Interviewer: A histidine, able both to pack and to hydrogen-bond, sits on a strand in the middle of this site. The target is a thioesterase from Erysipelothrix sp., and its sequence is: MNKAPLHSEFSAKKTVTHKDLASVYGSGKADVFSTPAMISFMEGTCNDWFSQYLDEGYISVGAAIHIRHLRPTPEGMEVTCIAKYVGMEDNLHKFETRVYDETQLIGDGYQLRGVVHKQKFEHTTKEKLEHRDY

The starting minibinder is: MKSREEIDEVFERYFRKLRRAESEEEVAELLREFKREFEDDPGARVEVEAGPDGVFIFVEALVDGELYQVYAFVHSSLDLREVRRLLES

The two are predicted to dock like this:
């Protein structure tokens, strides 16, 4: 049973590390906070908060994400993700996110998360090893 | 050249369509249509891809002298093995 309060606002912080850089991640050549790392931060923020409202044996998984990356951020700067649970869309849980560095908004967007039984989901996913064509 | 708002509108439209796609042929068609939305914007870098975990669309453009990037990813349970070939046809 889902008990997550609609319109709850929550946040997380982290420091941009070397492994988060676009040049290290391989998504670009610049030494700035990469878009994939920002997405991971947005997803992690929502996942960590949402997990406290899920029944035992259940997890949330990312189903879709749509974001903008607006400004670059250097290594060593703190980033803050501010998130809001905004309810259901198409049987998925929708979260809005905004990410700030120490000076300004650097990205925003939304994500849809599904709730699945962990062991069942992992079993079904591992079946792909039997049909690898990529 | 598209404004930020126009880029956002295109992204939202195709993001919703990709979430509802029911076949790899439909995904391939949607990705071709997405790329066509930007064919009149030579300064825009457009990327699309389908893989085992889902579908990716991306635009990078200079809008009023500032870099603007929009990214969307949709997880998919569809068999997308042929999407790359369909995009080339």
């Amino acid at each position: 049973m889902n008990k997550a309060p609609l319109h709850s606002e929550f946040s997380a912080k982290k420091t941009v590390t070397h492994k988060d850089l676009a040049s290290v991640y391989g998504s670009g050549k610049a030494d700035v906070f990469s878009t994939p790392a920002m997405i991971s931060f947005m997803e992690g923020t929502c996942n960590d908060w949402f997990s406290q409202y899920l029944d035992e044996g259940y997890i949330s998984v990312g189903a879709a994400i749509h974001i903008r990356h607006l400004r670059p951020t250097p290594e060593g700067m703190e980033v803050t993700c501010i998130a809001k649970y905004v309810g259901m869309e198409d049987n998925l849980h929708k979260f809005e996110t905004r990410v700030y560095d120490e000076t300004q908004l650097i990205g925003d967007g939304y994500q849809l998360r599904g709730v699945v039984h962990k062991q069942k989901f992992e079993h079904t996913t591992k079946e792909k090893l039997e049909h690898r064509d990529y | 050249m598209k404004s930020r708002e126009e880029i956002d509108e295109v992204f939202e439209r195709y993001f919703r369509k990709l979430r509802r796609a029911e076949s790899e042929e439909e995904v391939a068609e949607l990705l071709r249509e997405f790329k066509r939305e930007f064919e009149d914007d030579p300064g825009a870098r457009v990327e699309v891809e389908a893989g085992p975990d889902g579908v990716f669309i991306f635009v990078e453009a200079l809008v009023d002298g500032e870099l603007y990037q929009v990214y969307a990813f949709v997880h998919s349970s569809l068999d997308l093995r042929e999407v790359r070939r369909l995009l080339e046809s």

How do they meet?

Designer: The binder's third strand pairs with the target strand running from Ala63 to His69, while the binder's first helix lies over that histidine, His66. All structures and binding effects here are model predictions, and experiments might show something different.

Interviewer: Taking the starting binder as the baseline, what does Glu12Ile + Pro52Trp do?

Designer: It is strongly disfavored by the calculation. In the baseline, Glu12 on the first helix hydrogen-bonds to the target's His66 and Tyr110, and the backbone of Pro52, in a loop, bonds to the target's Lys128. Isoleucine cannot make those side-chain bonds, but the variant has no reliable placement, so neither substitution can be singled out.

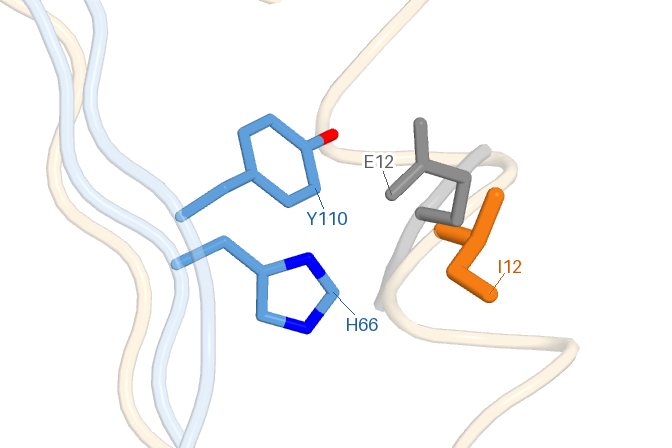
Glu12Ile is shown near the target's His66 and Tyr110, with the old side chain gray, the new one orange and target residues blue. Throughout, dashed lines are the polar contacts of just the one model drawn; the discussion ignores those that don't recur across predictions.

Interviewer: What about Arg19Glu?

Designer: The calculation strongly disfavors it. Arg19, further along the first helix, forms salt bridges with the target's Glu89 and Asp90 and rests against its Ala64 and Leu112. Glutamate would bring a negative charge to that acidic patch, which probably explains why no convincing complex emerges.

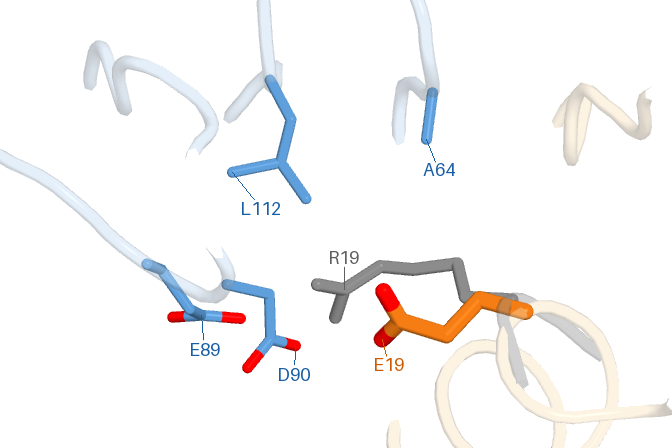
Arg19Glu, laid onto the baseline pose, is shown with the target's Ala64, Glu89, Asp90 and Leu112.

Interviewer: How does Tyr71Glu fare?

Designer: It is disfavored. Tyr71, on the pairing strand, lies against the target's Ile39 and Ile67. Glutamate keeps those contacts and the backbone bond to Ile67, and also reaches the target's Thr35, but a charge probably suits this greasy surface less than a ring does. Nearby, binder Gln69 gains a hydrogen bond to Thr35, while binder Tyr68 loses its bond to the target's Arg68.

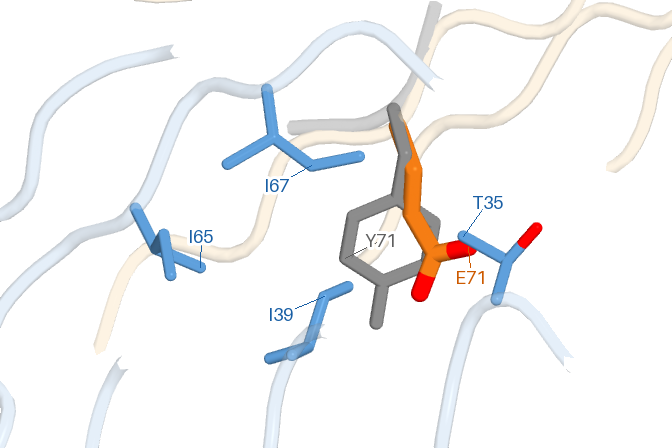
Tyr71Glu is shown with the target's Thr35, Ile39, Ile65 and Ile67.

Interviewer: And Phe15Ala + Arg19Lys?

Designer: That pair is heavily disfavored by the calculation. Phe15, on the first helix, covers the target's Ala64, Ile65, His66 and Tyr110, which alanine is probably too small to do. Lysine keeps the charge of Arg19 but has less reach. The model cannot place this binder with confidence, and either substitution could be responsible.

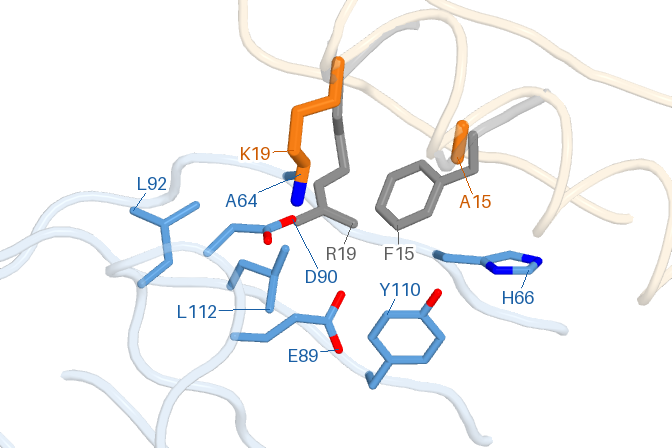
Phe15Ala + Arg19Lys, laid onto the baseline pose, is shown with target residues including His66, Glu89, Asp90 and Tyr110.

Interviewer: What happens with Phe73Trp?

Designer: The calculation favors it, and it becomes the baseline. Phe73, on the pairing strand, offers only backbone bonding to the target's Ile65. Tryptophan keeps that and lays its larger ring against the target's Ala63 and Ala64. The added coverage of these small residues seems to outweigh binder Arg19 losing touch with Ala64.

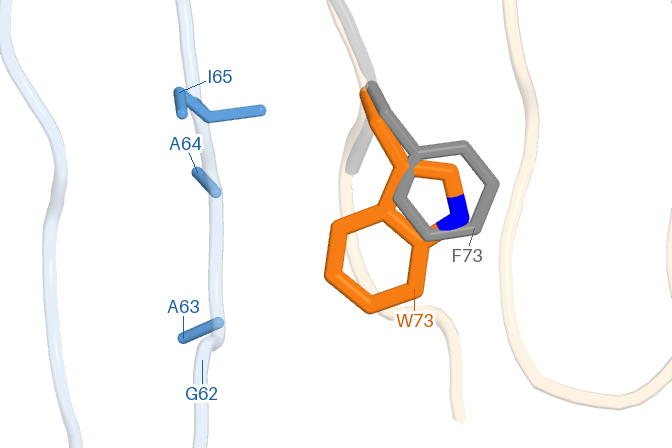
Phe73Trp is shown with the target's Gly62, Ala63, Ala64 and Ile65.

Interviewer: On that baseline, what does Gln69Glu do?

Designer: It is favored by the calculation and carried forward. Gln69 pairs through its backbone with the target's His69. Glutamate preserves the pairing and adds a hydrogen bond to the target's Thr35. A carboxylate is a good hydrogen-bond acceptor, which plausibly accounts for the gain.

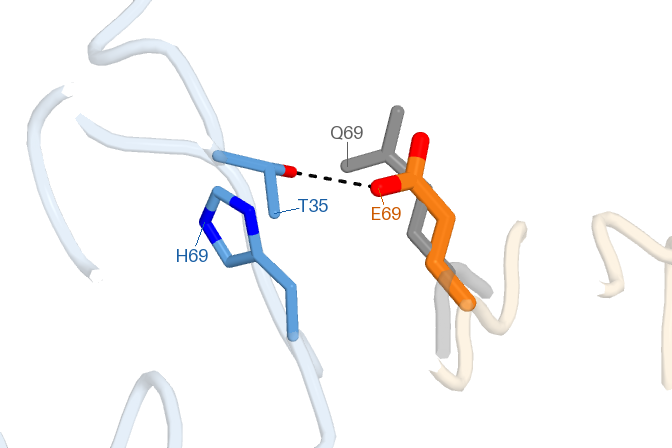
Gln69Glu is shown with the target's Thr35 and His69.

Interviewer: How about Arg19Phe?

Designer: It is strongly disfavored. The ring leans on the target's Asp90 and Leu92, giving up arginine's salt bridges to Glu89 and Asp90 and its contact with Leu112. Binder Arg16 picks up a salt bridge to Glu89, apparently without making up the loss. The patch seems to want a positive charge at position 19.

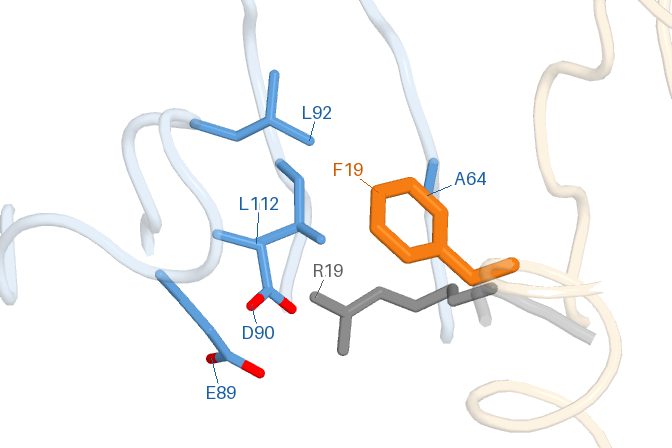
Arg19Phe is shown with the target's Ala64, Glu89, Asp90, Leu92 and Leu112.

Interviewer: What comes of Phe15Leu + His75Lys?

Designer: The calculation disfavors it by a wide margin. Leucine keeps only His66 from the target surface that Phe15 covers. Lys75, on the pairing strand, holds the target's Ala63 as histidine does, by a backbone bond and packing. Binder Glu12 and Val74 newly touch the target's Tyr110 and Ala64, respectively. Lost coverage at position 15 is a possible cause, though this pair alone cannot establish it.

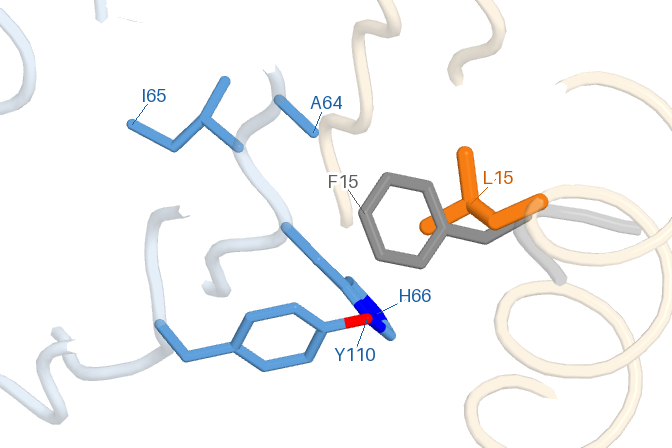
Phe15Leu is shown with the target's Ala64, Ile65, His66 and Tyr110.

Interviewer: And His75Lys by itself?

Designer: The calculation is indifferent, so the baseline stays. The backbone bond and packing with the target's Ala63 are unchanged. This suggests that the previous loss comes from Leu15, alone or in combination with the lysine.

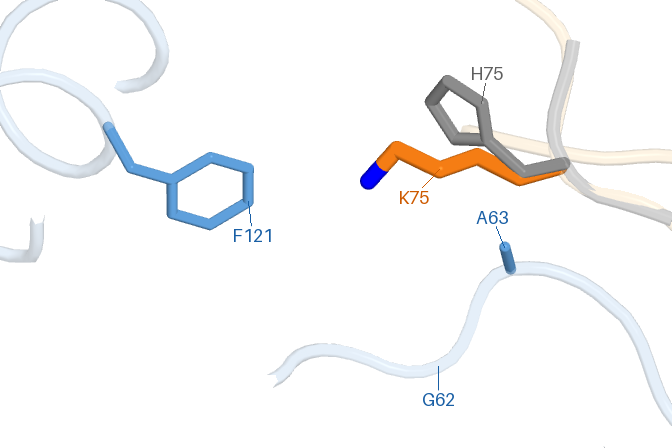
His75Lys is shown with the target's Gly62, Ala63 and Phe121.

Interviewer: What does Glu12Phe do?

Designer: It is disfavored by the calculation. Glutamate's hydrogen bonds to the target's His66 and Tyr110 disappear, and the ring only grazes His66. Those target side chains apparently need a polar partner here more than extra bulk.

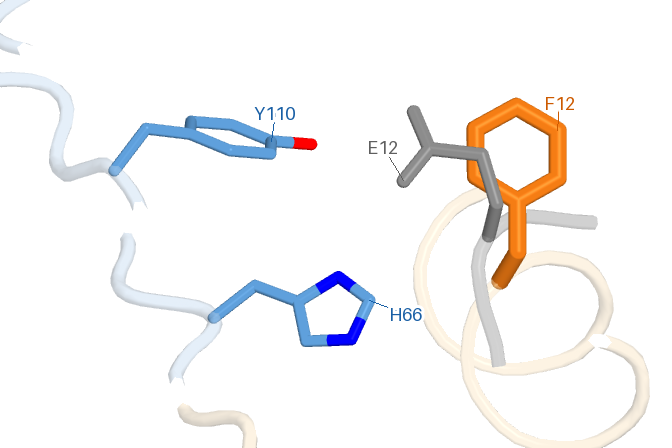
Glu12Phe is shown with the target's His66 and Tyr110.

Interviewer: How is Asp53Tyr + Tyr68Trp judged?

Designer: It is heavily disfavored. In the baseline, the binder's loop residue Asp53 forms a salt bridge with the target's Lys128, which tyrosine hardly reaches. On the pairing strand, Trp68 still lies against the target's Arg68, but lacks tyrosine's hydrogen bond to it and the contact with the target's Leu70. Either loss could matter.

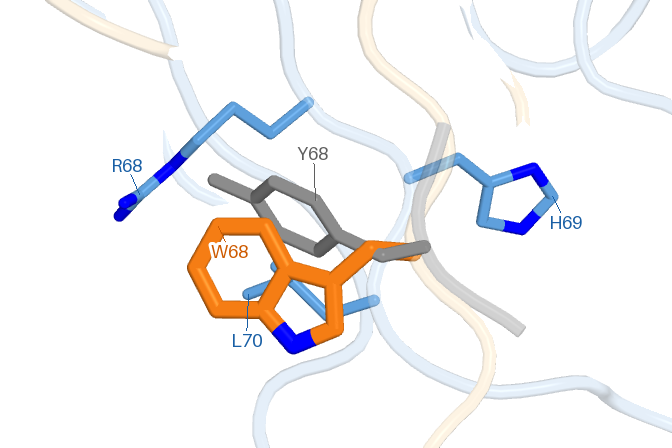
Tyr68Trp is shown with the target's Arg68, His69 and Leu70.

Interviewer: What about Glu12Arg + His75Pro?

Designer: The calculation strongly disfavors this design and finds no dependable binding arrangement. Arginine replaces the acceptor facing the target's His66 and Tyr110 with a long, positive donor. Proline lacks a backbone amide hydrogen and could upset the pairing at the target's Ala63. Both explanations are plausible, and this design cannot separate them.

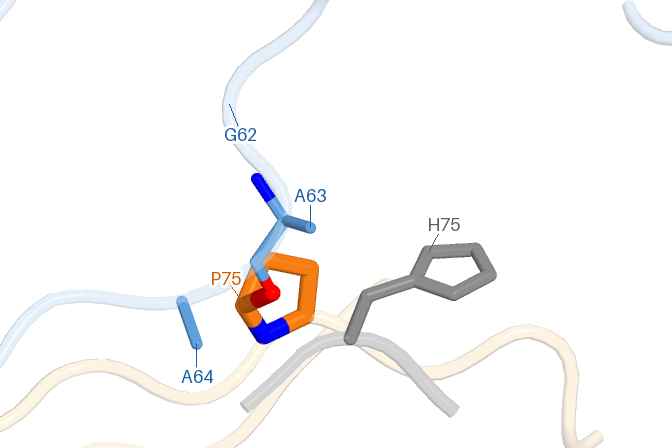
His75Pro is shown with the target's Gly62, Ala63 and Ala64.

Interviewer: And Ala72Val + His75Lys?

Designer: This pair is favored by the calculation, and both enter the baseline. Valine touches the target's His66, as alanine does, and Lys75 keeps the contacts with its Ala63. Binder Trp73 now also rests on the target's Gly62 and Ile65, while binder Phe11 leaves His66 and Phe15 leaves Ile65. Since lysine alone is neutral, valine, which suits strands well, probably drives the gain, perhaps with the lysine's help.

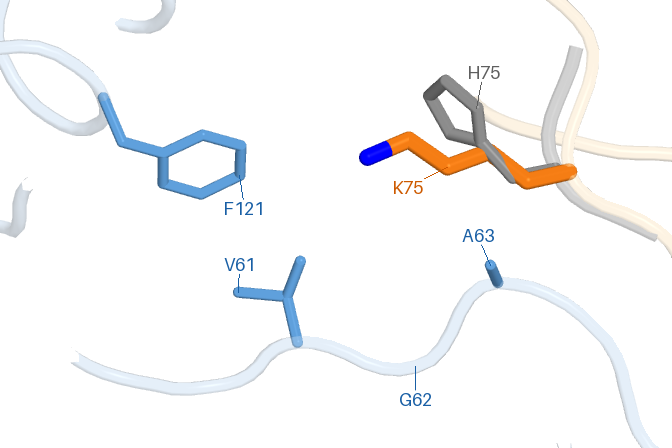
His75Lys is shown with the target's Val61, Gly62, Ala63 and Phe121.

Interviewer: What happens with Phe15Leu + Leu62Glu?

Designer: The calculation rates it about level, and neither is kept. Leucine retains the target's His66 but loses its Ala64 and Tyr110, and binder Glu12 settles against Tyr110. Position 62, on the binder's second strand, has no lasting target contact either way. Binder Arg45 and Asp53 lose their links to the target's Ser27 backbone and Lys128, respectively. Leu15 seems tolerable here, though the contacts do not show why.

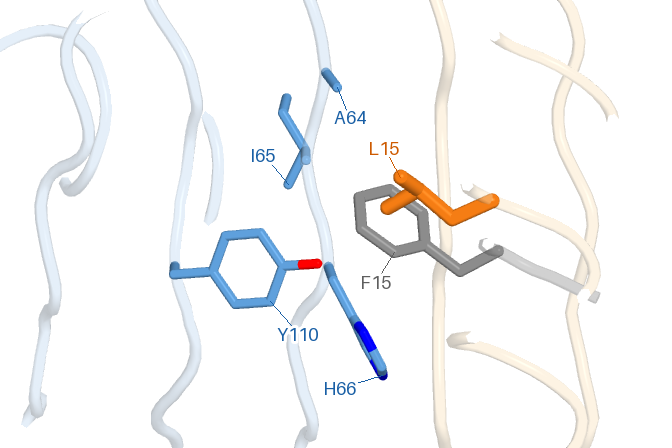
Phe15Leu is shown beside the target's Ala64, Ile65, His66 and Tyr110.

Interviewer: How does Phe15Leu + Tyr68Phe fare?

Designer: It is favored, and becomes the baseline. Leu15 only brushes the target surface around His66, while Phe68 keeps tyrosine's packing against the target's Arg68 and Leu70. Binder Asp8 trades its salt bridge with Arg68 for a hydrogen bond to His66, Glu12 gains contact with the target's Tyr110, and Arg45 loses its bond to the target's Ser27. Neither substitution appears alone, so the credit belongs to the pair.

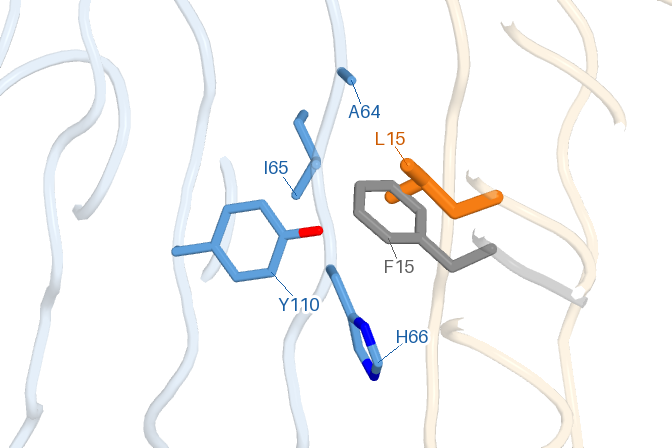
Phe15Leu is drawn with the target's Ala64, Ile65, His66 and Tyr110.

Interviewer: What does Leu80Met do?

Designer: It is neither favored nor disfavored, and is not adopted. The position lies on the binder's third helix, where neither side chain stays in contact with the target.

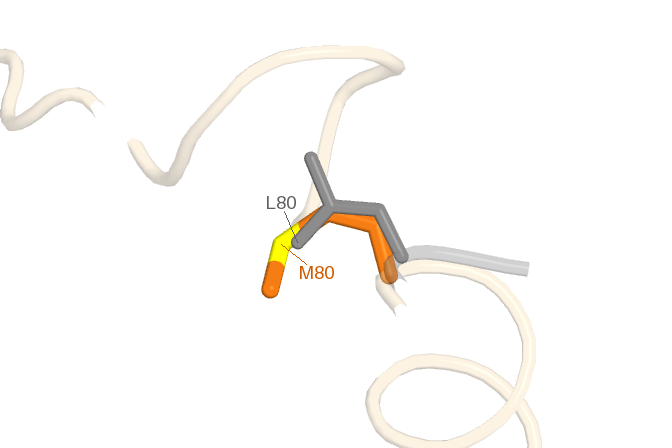
Leu80Met is shown, with no target residue near enough to draw.

Interviewer: And Val72Ile?

Designer: The calculation strongly disfavors it. Both side chains rest on the target's His66, so the contacts do not explain the drop. Since valine appears to improve on alanine, one inference is that there is room for valine but not for another carbon.

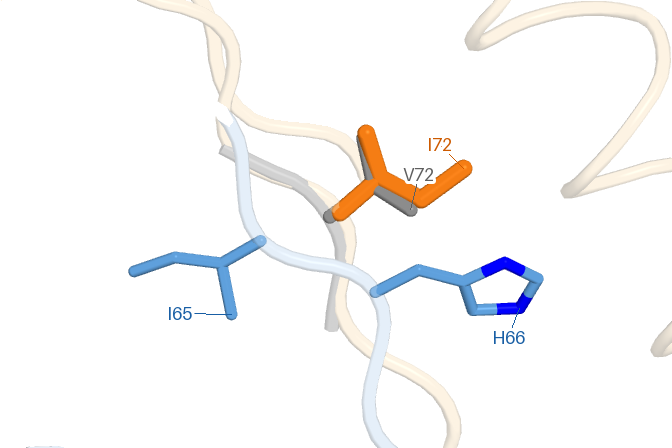
Val72Ile is shown with the target's Ile65 and His66.

Interviewer: What about Val63Ile?

Designer: It makes little difference to the calculation, and the baseline stands. Neither residue, on the binder's second strand, keeps contact with the target. Binder Asp53 loses its salt bridge to the target's Lys128 without evident cost.

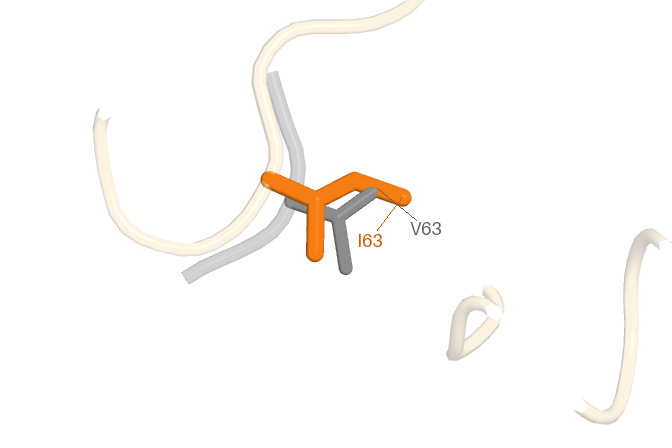
Val63Ile is shown, with no target residue close enough to appear.

Interviewer: How does Tyr71Phe come out?

Designer: The calculation finds it about even, so tyrosine stays. Phenylalanine keeps the packing on the target's Ile39 and Ile67 and the backbone pairing with Ile67. Taken with the glutamate result, this suggests that the ring matters and the hydroxyl is dispensable.

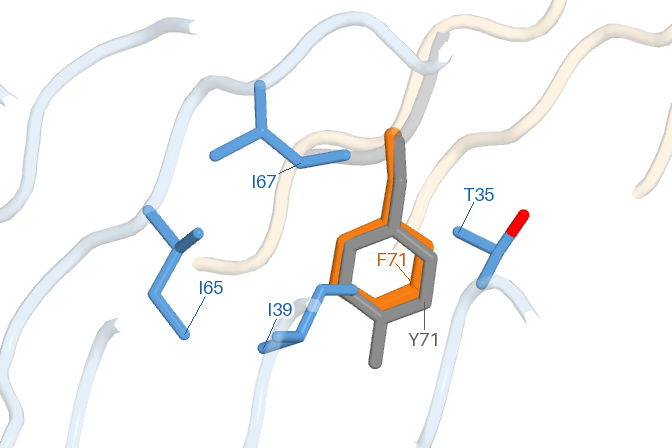
Tyr71Phe is shown with the target's Thr35, Ile39, Ile65 and Ile67.

Interviewer: Which design is best overall?

Designer: The one carrying Phe15Leu + Tyr68Phe + Gln69Glu + Ala72Val + Phe73Trp + His75Lys. The calculation strongly favors it over the start and is confident about its interface. Its sequence is: MKSREEIDEVFERYLRKLRRAESEEEVAELLREFKREFEDDPGARVEVEAGPDGVFIFVEALVDGELFEVYVWVKSSLDLREVRRLLES

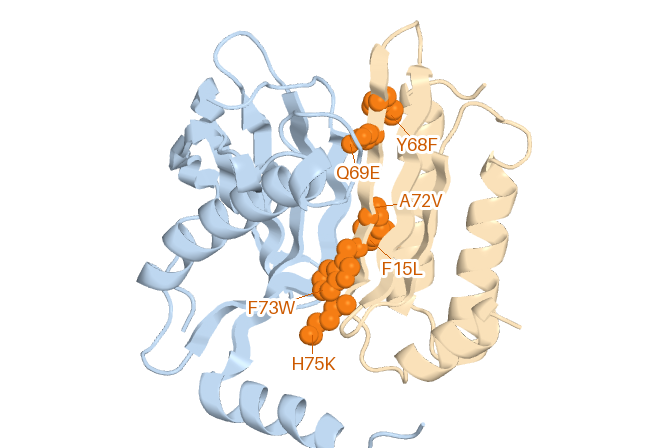
The whole final complex is shown with the target pale blue, the binder pale orange and side chains that differ from the start as orange spheres.

Interviewer: So what does this target want from a binder?

Designer: The predictions favor a strand paired with the target's Ala63, Ile65, Ile67 and His69. Along that binder strand, they favor an acceptor at 69 for the target's Thr35, an aromatic ring at 71 over its isoleucines, valine at 72 against its His66, and tryptophan at 73 over its small residues. Phenylalanine fits at 68, and histidine or lysine at 75. On the helix, they favor Glu12 facing the target's His66 and Tyr110, and Arg19 facing its Glu89 and Asp90. Leucine at 15 depends on the surrounding sequence. The predictions warn against an acid or a ring at 19, phenylalanine at 12, an acid at 71, and even slightly more bulk than valine at 72.